The target, chromosome 7 open reading frame 50 from Sauria (possibly one domain of it): MREAGIIVKKEESKKPSASELALEYLTSWSEKPKKWKFQKTRQTWLLLHMYDKDKVPDQHFCILLDYLEGLKGSARDVTVQKAEALMKECDSSEPEDSSLLEKSERIRKVLQLLS

The starting binder, a nanobody: EVQLVESGGGLVQPGGSLTLSCAASGFTFTGARMAWYRQAPGKKRELVAGIGPLGGTDYDDSVKGRFTISRDNAKNSVYLQMNSLRAEDTAVYYCARVIHGGGGSYSVVWGQGTLVTVSS

Folding the sequences together gives this model.
């Protein structure tokens, strides 16, 4: 089995975590749309954690941007409202914290996509 | 603005081959699902092949084994290699960006299309 990096090994060995399930939900949406079905719990997790690079890696965030473009209704409105509030918070902080810079860049991309 | 520009169509004899290309711009290509559709005269536009951002592919049964979809993220391009062409493959072929919404919605952005004619 070859993989760029760690070989498989899911060290958890028991059952998949919430993050593993949500990321698999997202990748199956993009790779196997015929077999994919909507799951609100997984979408909610992604919307809650998408600005955290440790929870949603950059490749998954790129896929998520495509997913978000099709978001409709109250989920889309709430996402925009939360992103606007988070951007305001990041702007008022202005530190050189690299994690805050990464978070604000993701927020900007989400706002540019949805607004 | 999203733009999809197809090229590579033409006249070819049965059994021949063509490669279609699609140059994309105006969106984050590396995260997007892309597809080729075709429309024969008098028929509805139908999916030919799709490719996800991680490289997973699907094909319509009528082209499986003969057509290969691929992508080049460095060039923001999608390709369709068409081999063993048959008269029934004659159609206008469209590059498409396909978005299956998280709430079940669905949208497609189309290119202008490129004509493929398979004739003796």
């Amino acid at each position: 089995m070859r993989e760029a990096g760690i070989i498989v090994k899911k060290e958890e060995s028991k059952k998949p975590s919430a993050s593993e399930l949500a990321l698999e939900y997202l990748t199956s949406w993009s790779e196997k749309p015929k077999k994919w079905k909507f799951q609100k719990t997984r979408q909610t997790w992604l919307l809650l954690h998408m600005y955290d690079k440790d929870k949603v890696p950059d490749q998954h965030f790129c896929i998520l941007l495509d997913y978000l473009e099709g978001l409709k209704g109250s989920a889309r409105d709430v996402t925009v409202q939360k992103a606007e509030a988070l951007m305001k918070e990041c702007d008022s902080s202005e530190p050189e914290d690299s994690s805050l810079l990464e978070k604000s860049e993701r927020i900007r991309k989400v706002l540019q996509l949805l607004s | 603005e999203v733009q999809l520009v197809e090229s590579g169509g033409g006249l070819v004899q049965p059994g021949g081959s063509l490669t279609l290309s699609c140059a994309a711009s105006g969106f984050t290509f590396t995260g997007a699902r892309m597809a080729w559709y075709r429309q024969a005269p008098g028929k509805k536009r139908e999916l030919v092949a799709g490719i996800g951002p991680l490289g997973g592919t699907d094909y319509d049964d009528s082209v499986k084994g003969r057509f290969t979809i691929s992508r080049d993220n460095a060039k923001n391009s999608v390709y369709l290699q068409m081999n063993s062409l048959r008269a029934e493959d004659t159609a206008v072929y469209y590059c498409a960006r396909v978005i299956h919404g998280g709430g079940g919605s669905y949208s497609v952005v189309w290119g202008q299309g490129t004509l493929v004619t398979v004739s003796s």

The site combined the target's helical residues W29 to E31, I63 and D66 with the loop residue P33. The binder's CDR1 and CDR2 lay against target S30 and its neighbours, while CDR3 reached target W29 and the acidic D66 and E69. Numbering runs sequentially along each chain, without an antibody scheme.

All structures and binding effects here were computed, not observed. Each design was made from the best so far, called the reference, and its swaps were kept only if it improved on that.

The first design combined A32→H and G52→Y. Binder A32 had grazed target D66, and G52 target S30 and E31. Predicted affinity was compromised. The variant had no reliable placement, perhaps because rings crowded spaces that had held tiny residues.

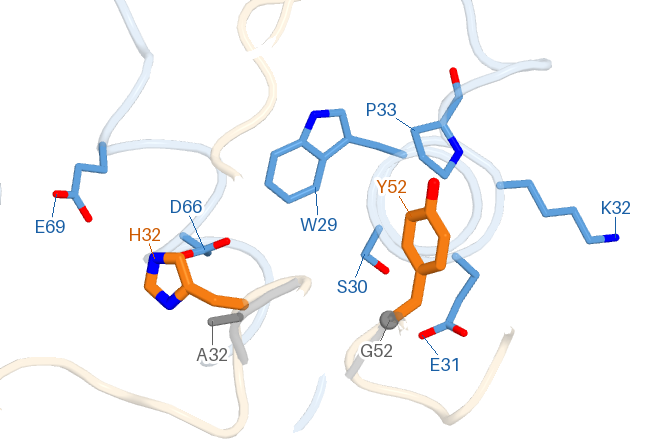
G52→Y and A32→H laid onto the earlier pose near target S30, E31 and D66, with old side chains gray, new ones orange and target residues blue. In every panel, a dashed line is a polar contact in that particular model; some don't hold up in repeat predictions, and the text doesn't count them.

Next, R33→H accompanied G52→K. Binder R33, in CDR1, had hydrogen-bonded to the backbone of target S30 and rested against P33. The model indicated impaired binding. No clear pose emerged, but histidine may have been too short for arginine's bond.

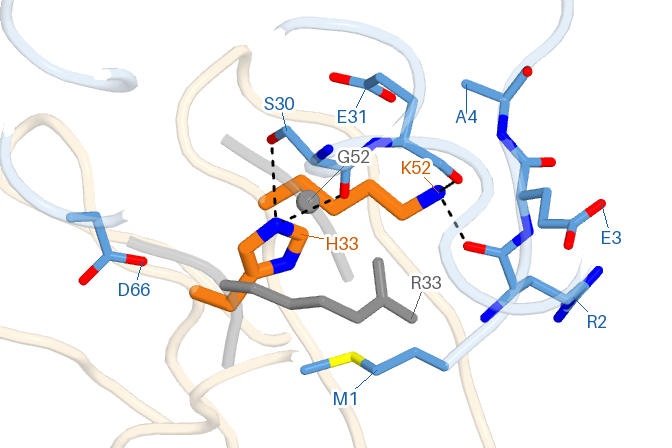
R33→H and G52→K with target S30, E31 and D66.

R33→K changed the same arginine, while G56→R replaced a CDR2 glycine whose backbone bonded to target E31. The binder was expected to bind worse. Its contacts were uncertain. Lysine preserved the charge, so either arginine's shape or glycine's flexibility may have mattered.

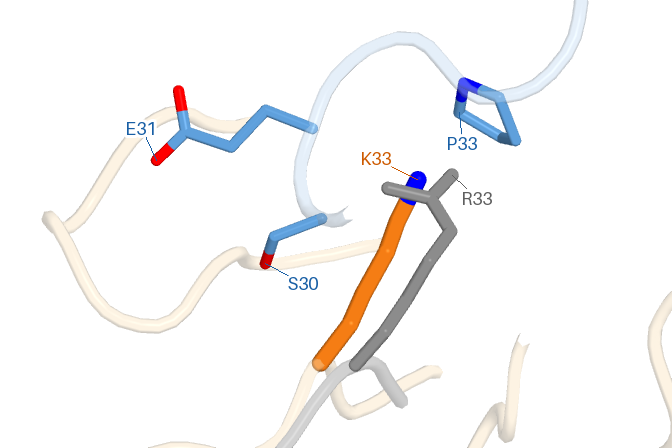
R33→K with target S30, E31 and P33.

R33→H and G52→Y then came together, at positions that had both touched target S30. Computed affinity fell relative to the reference, still the starting binder. Without a dependable structure, the cause remained open.

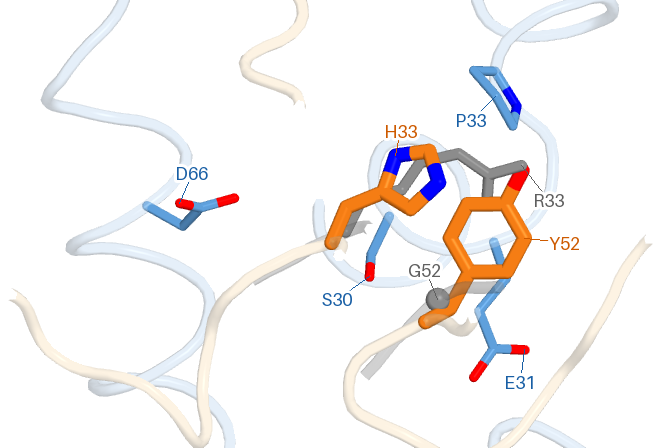
R33→H and G52→Y with target S30, E31, P33 and D66.

In CDR3, G102→T and G103→D replaced adjacent glycines. The first had brushed target F38, Q43, Y67 and G70, and the second had no steady partner. Predicted affinity was greatly improved, and this design became the reference. Binder T102 nestled against target W36, F38 and Y67, while D103 just reached K72. Threonine plausibly gave the aromatic rings a surface to pack against, though aspartate's charge or a stiffer loop could also have helped.

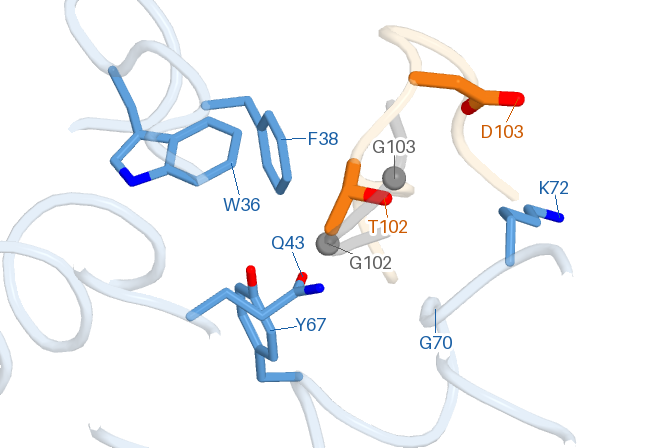
G102→T and G103→D with target W36, F38, Y67 and K72.

A32→R and D103→Y altered light contacts with target D66 and K72, respectively. Modelled binding was severely impaired. The binder could not be placed reliably, leaving added bulk and lost negative charge as possible causes.

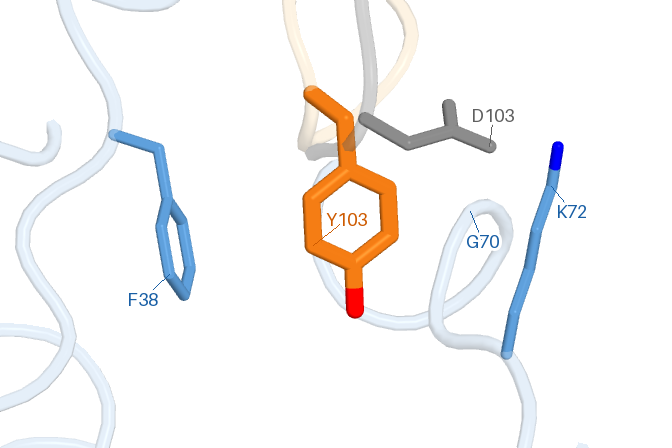
D103→Y with target F38, G70 and K72.

R97→L replaced the CDR3 arginine that formed salt bridges with target D66 and E69, and D103→R reversed the charge near target K72. The binder ended up binding far worse in the prediction. No pose was trustworthy, but both swaps plausibly spoiled the match of charges.

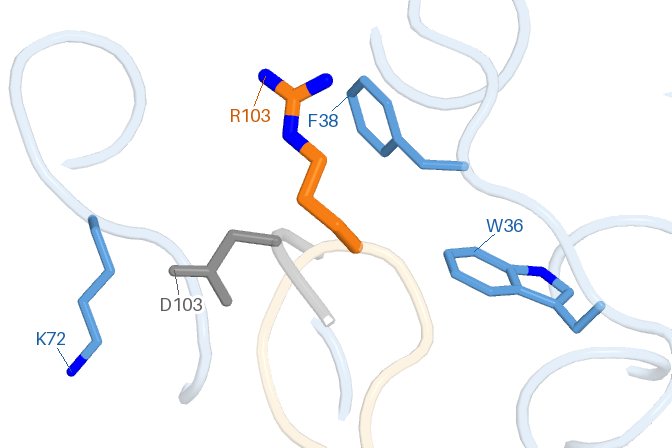
D103→R with target W36, F38 and K72.

T30→N came with R97→K. The backbone of binder T30 had bonded to target Q59, and R97 had engaged the acidic pair. Computed affinity rose, making this the reference. Binder N30 kept the bond and added packing against target C62, K97 kept both salt bridges, and T102 gained a backbone-to-backbone hydrogen bond with target G70. Those additions may explain the gain, though neither swap was tested alone.

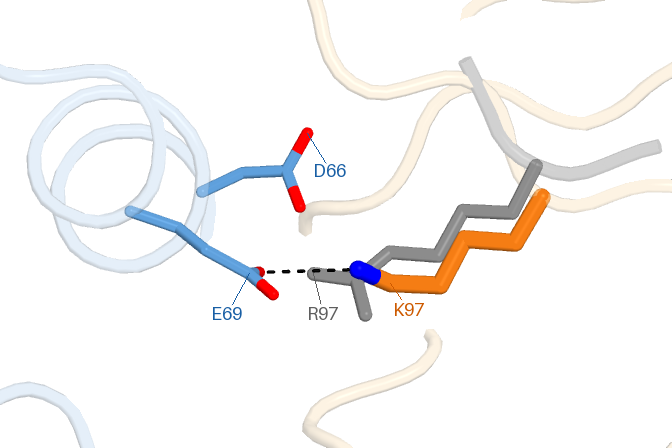
R97→K with target D66 and E69.

N30→I changed that new asparagine, and L54→R a CDR2 leucine lying against target T27, E31, Q59 and I63. Predicted affinity was badly compromised. Binder I30 still touched target C62 and R54 kept most of leucine's partners, but neither engaged target Q59. That loss, or a charge beside the target's nonpolar I63, may have been costly.

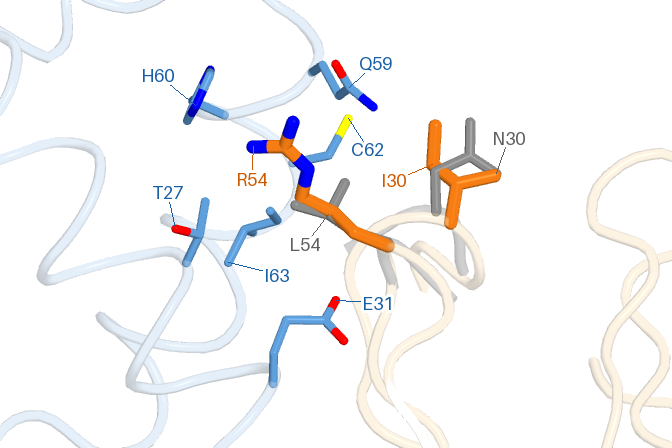
L54→R and N30→I with target E31, Q59, C62 and I63.

G31→A was paired with T102→G. Binder G31 had skimmed target C62, I63 and D66, while T102 had met target F38, Y67 and G70. The model gave greatly impaired binding. It offered no settled pose, although losing threonine's packing was a plausible cause.

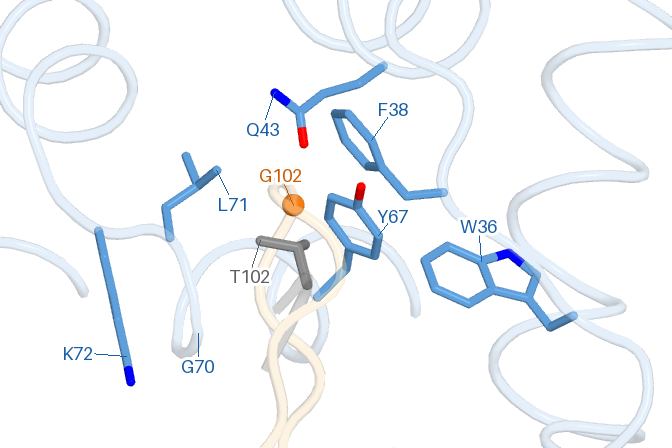
T102→G with target F38, Y67 and G70.

T102→G was also tried with K97→R, at the position bridging to target D66 and E69. This binder was predicted to bind worse. Its R97 kept the salt bridges, but G102 only brushed target W36 and F38, and D103 lost its contact with target K72. This suggested a looser hold by CDR3.

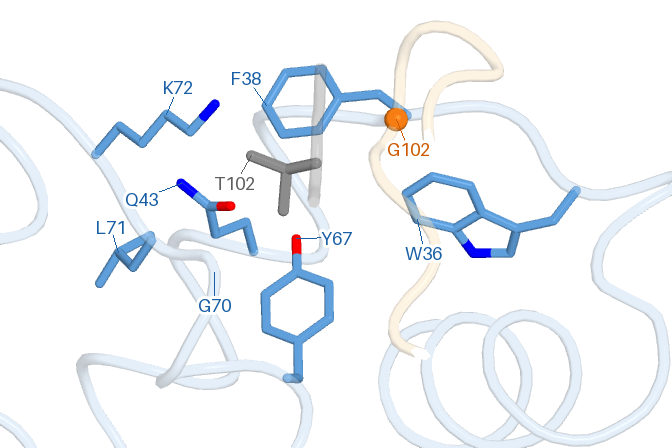
T102→G with target W36, F38 and K72.

A32→Y enlarged the residue near target D66, and L54→T shortened the one against target T27, E31, Q59 and I63. Computed affinity fell far below the reference. The placement was uncertain, and either crowding or lost hydrophobic packing could have contributed.

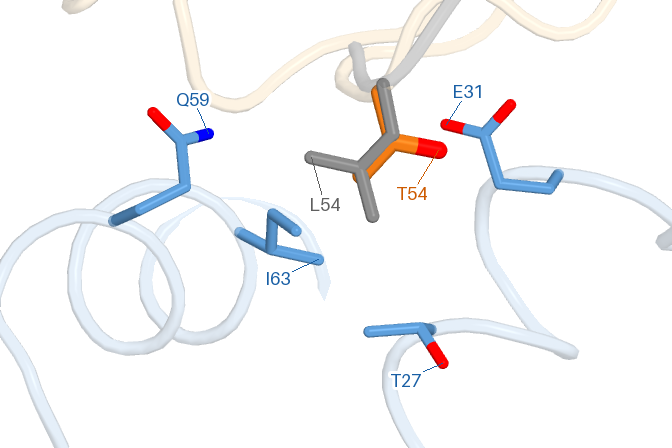
L54→T laid onto the earlier pose, with target T27, E31, Q59 and I63.

G31→E and L54→I changed two residues that had bordered target I63. Predicted affinity was severely compromised. No reliable complex emerged. Glutamate might have repelled target D66, or isoleucine's branching might have fitted poorly.

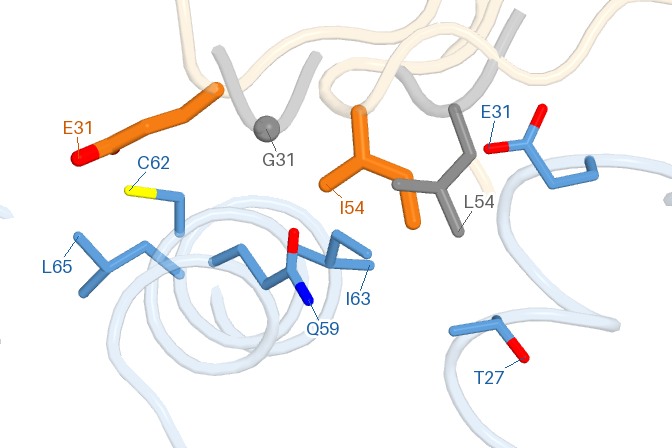
L54→I and G31→E with target E31, Q59, C62 and I63.

G31→P, near target C62, was combined with T102→G at the aromatic patch. Modelled binding was again greatly impaired. Contacts could not be assigned, but proline may have strained CDR1 while glycine gave up packing in CDR3.

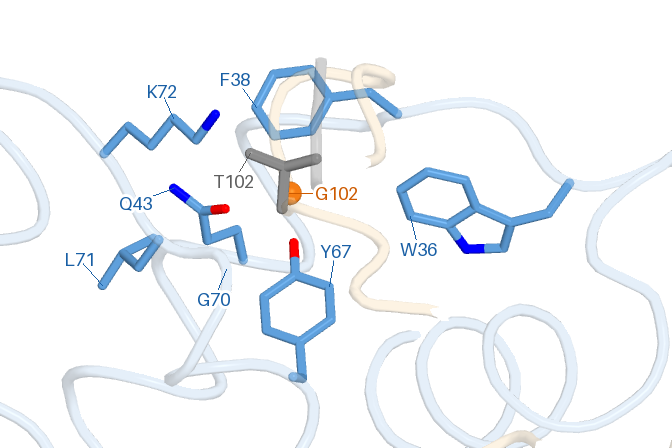
T102→G with target W36, F38 and Y67.

G31→I and K97→Y replaced the glycine grazing target D66 and the lysine paired with D66 and E69. The binder was expected to bind far worse. With no dependable pose, the effect of lost charge could not be separated from that of added bulk.

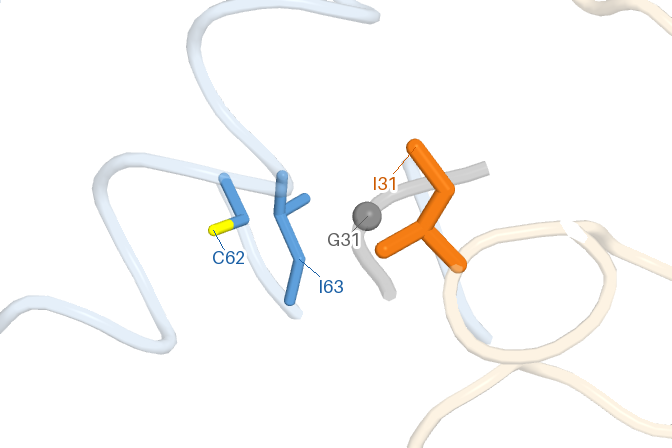
G31→I with target C62 and I63.

G31→K and K97→R changed the same two positions by the target's acidic pair. Computed affinity rose, and this design became the reference. The pose shifted: binder K31 only grazed target D66, and R97 had no steady contact. Binder T28 left target C62, and N30 and R33 lost their hydrogen bonds to target Q59 and S30. Instead, R33 lay against target W29 and S30, and framework L47 against target K34. The gain may have come from this repositioning, since the swapped residues' own contacts did not explain it. Size alone at position 31 therefore seemed an unlikely reason for the earlier losses.

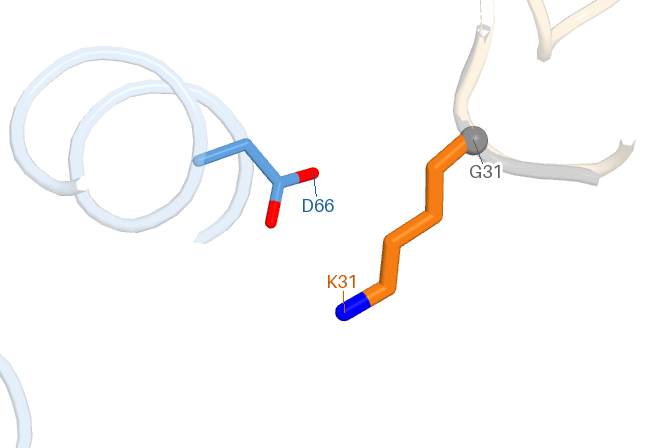
G31→K near target D66, with the old binder laid onto the new pose.

That design was the best overall, with far better predicted binding than the start. It carried T30→N, G31→K, G102→T and G103→D, with arginine restored at 97.

Its sequence: EVQLVESGGGLVQPGGSLTLSCAASGFTFNKARMAWYRQAPGKKRELVAGIGPLGGTDYDDSVKGRFTISRDNAKNSVYLQMNSLRAEDTAVYYCARVIHGTDGSYSVVWGQGTLVTVSS

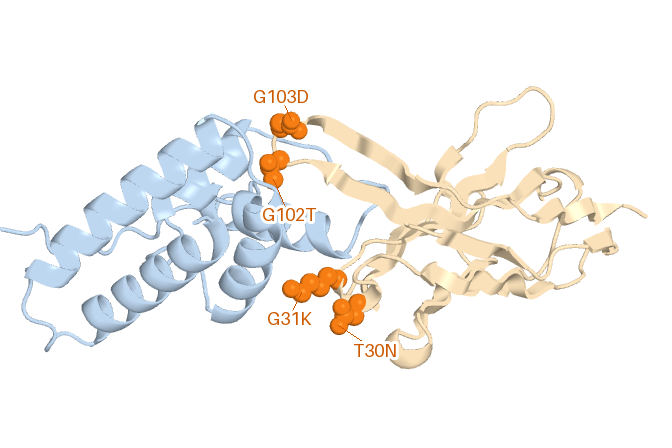
The whole final complex, with the target pale blue, the binder pale orange and side chains that differ from the start as orange spheres.

The predictions favored a binder that spread its contacts across all three CDRs and the framework. In the confidently modelled final complex, the compact, partly polar T102 packed against target Y67 and L71 and hydrogen-bonded to Q43 and G70. Binder H100 lay against target W36 and bonded to W29 and P33, while the long R33 covered target W29, S30 and P33. The backbone of binder residues 54 to 57 bonded to target E31 and K32, and the binder's nonpolar L47 and acidic D58 and D60 met target K34.

Since swaps always came in pairs, individual preferences remained tentative. The predictions favored threonine at binder position 102 beside aspartate at 103, arginine at 33, leucine at 54, asparagine at 30, and lysine at 31 together with arginine at 97. They disfavored designs that put bulky residues at 32, 52 or 56, removed the positive charge at 97, or returned 102 to glycine.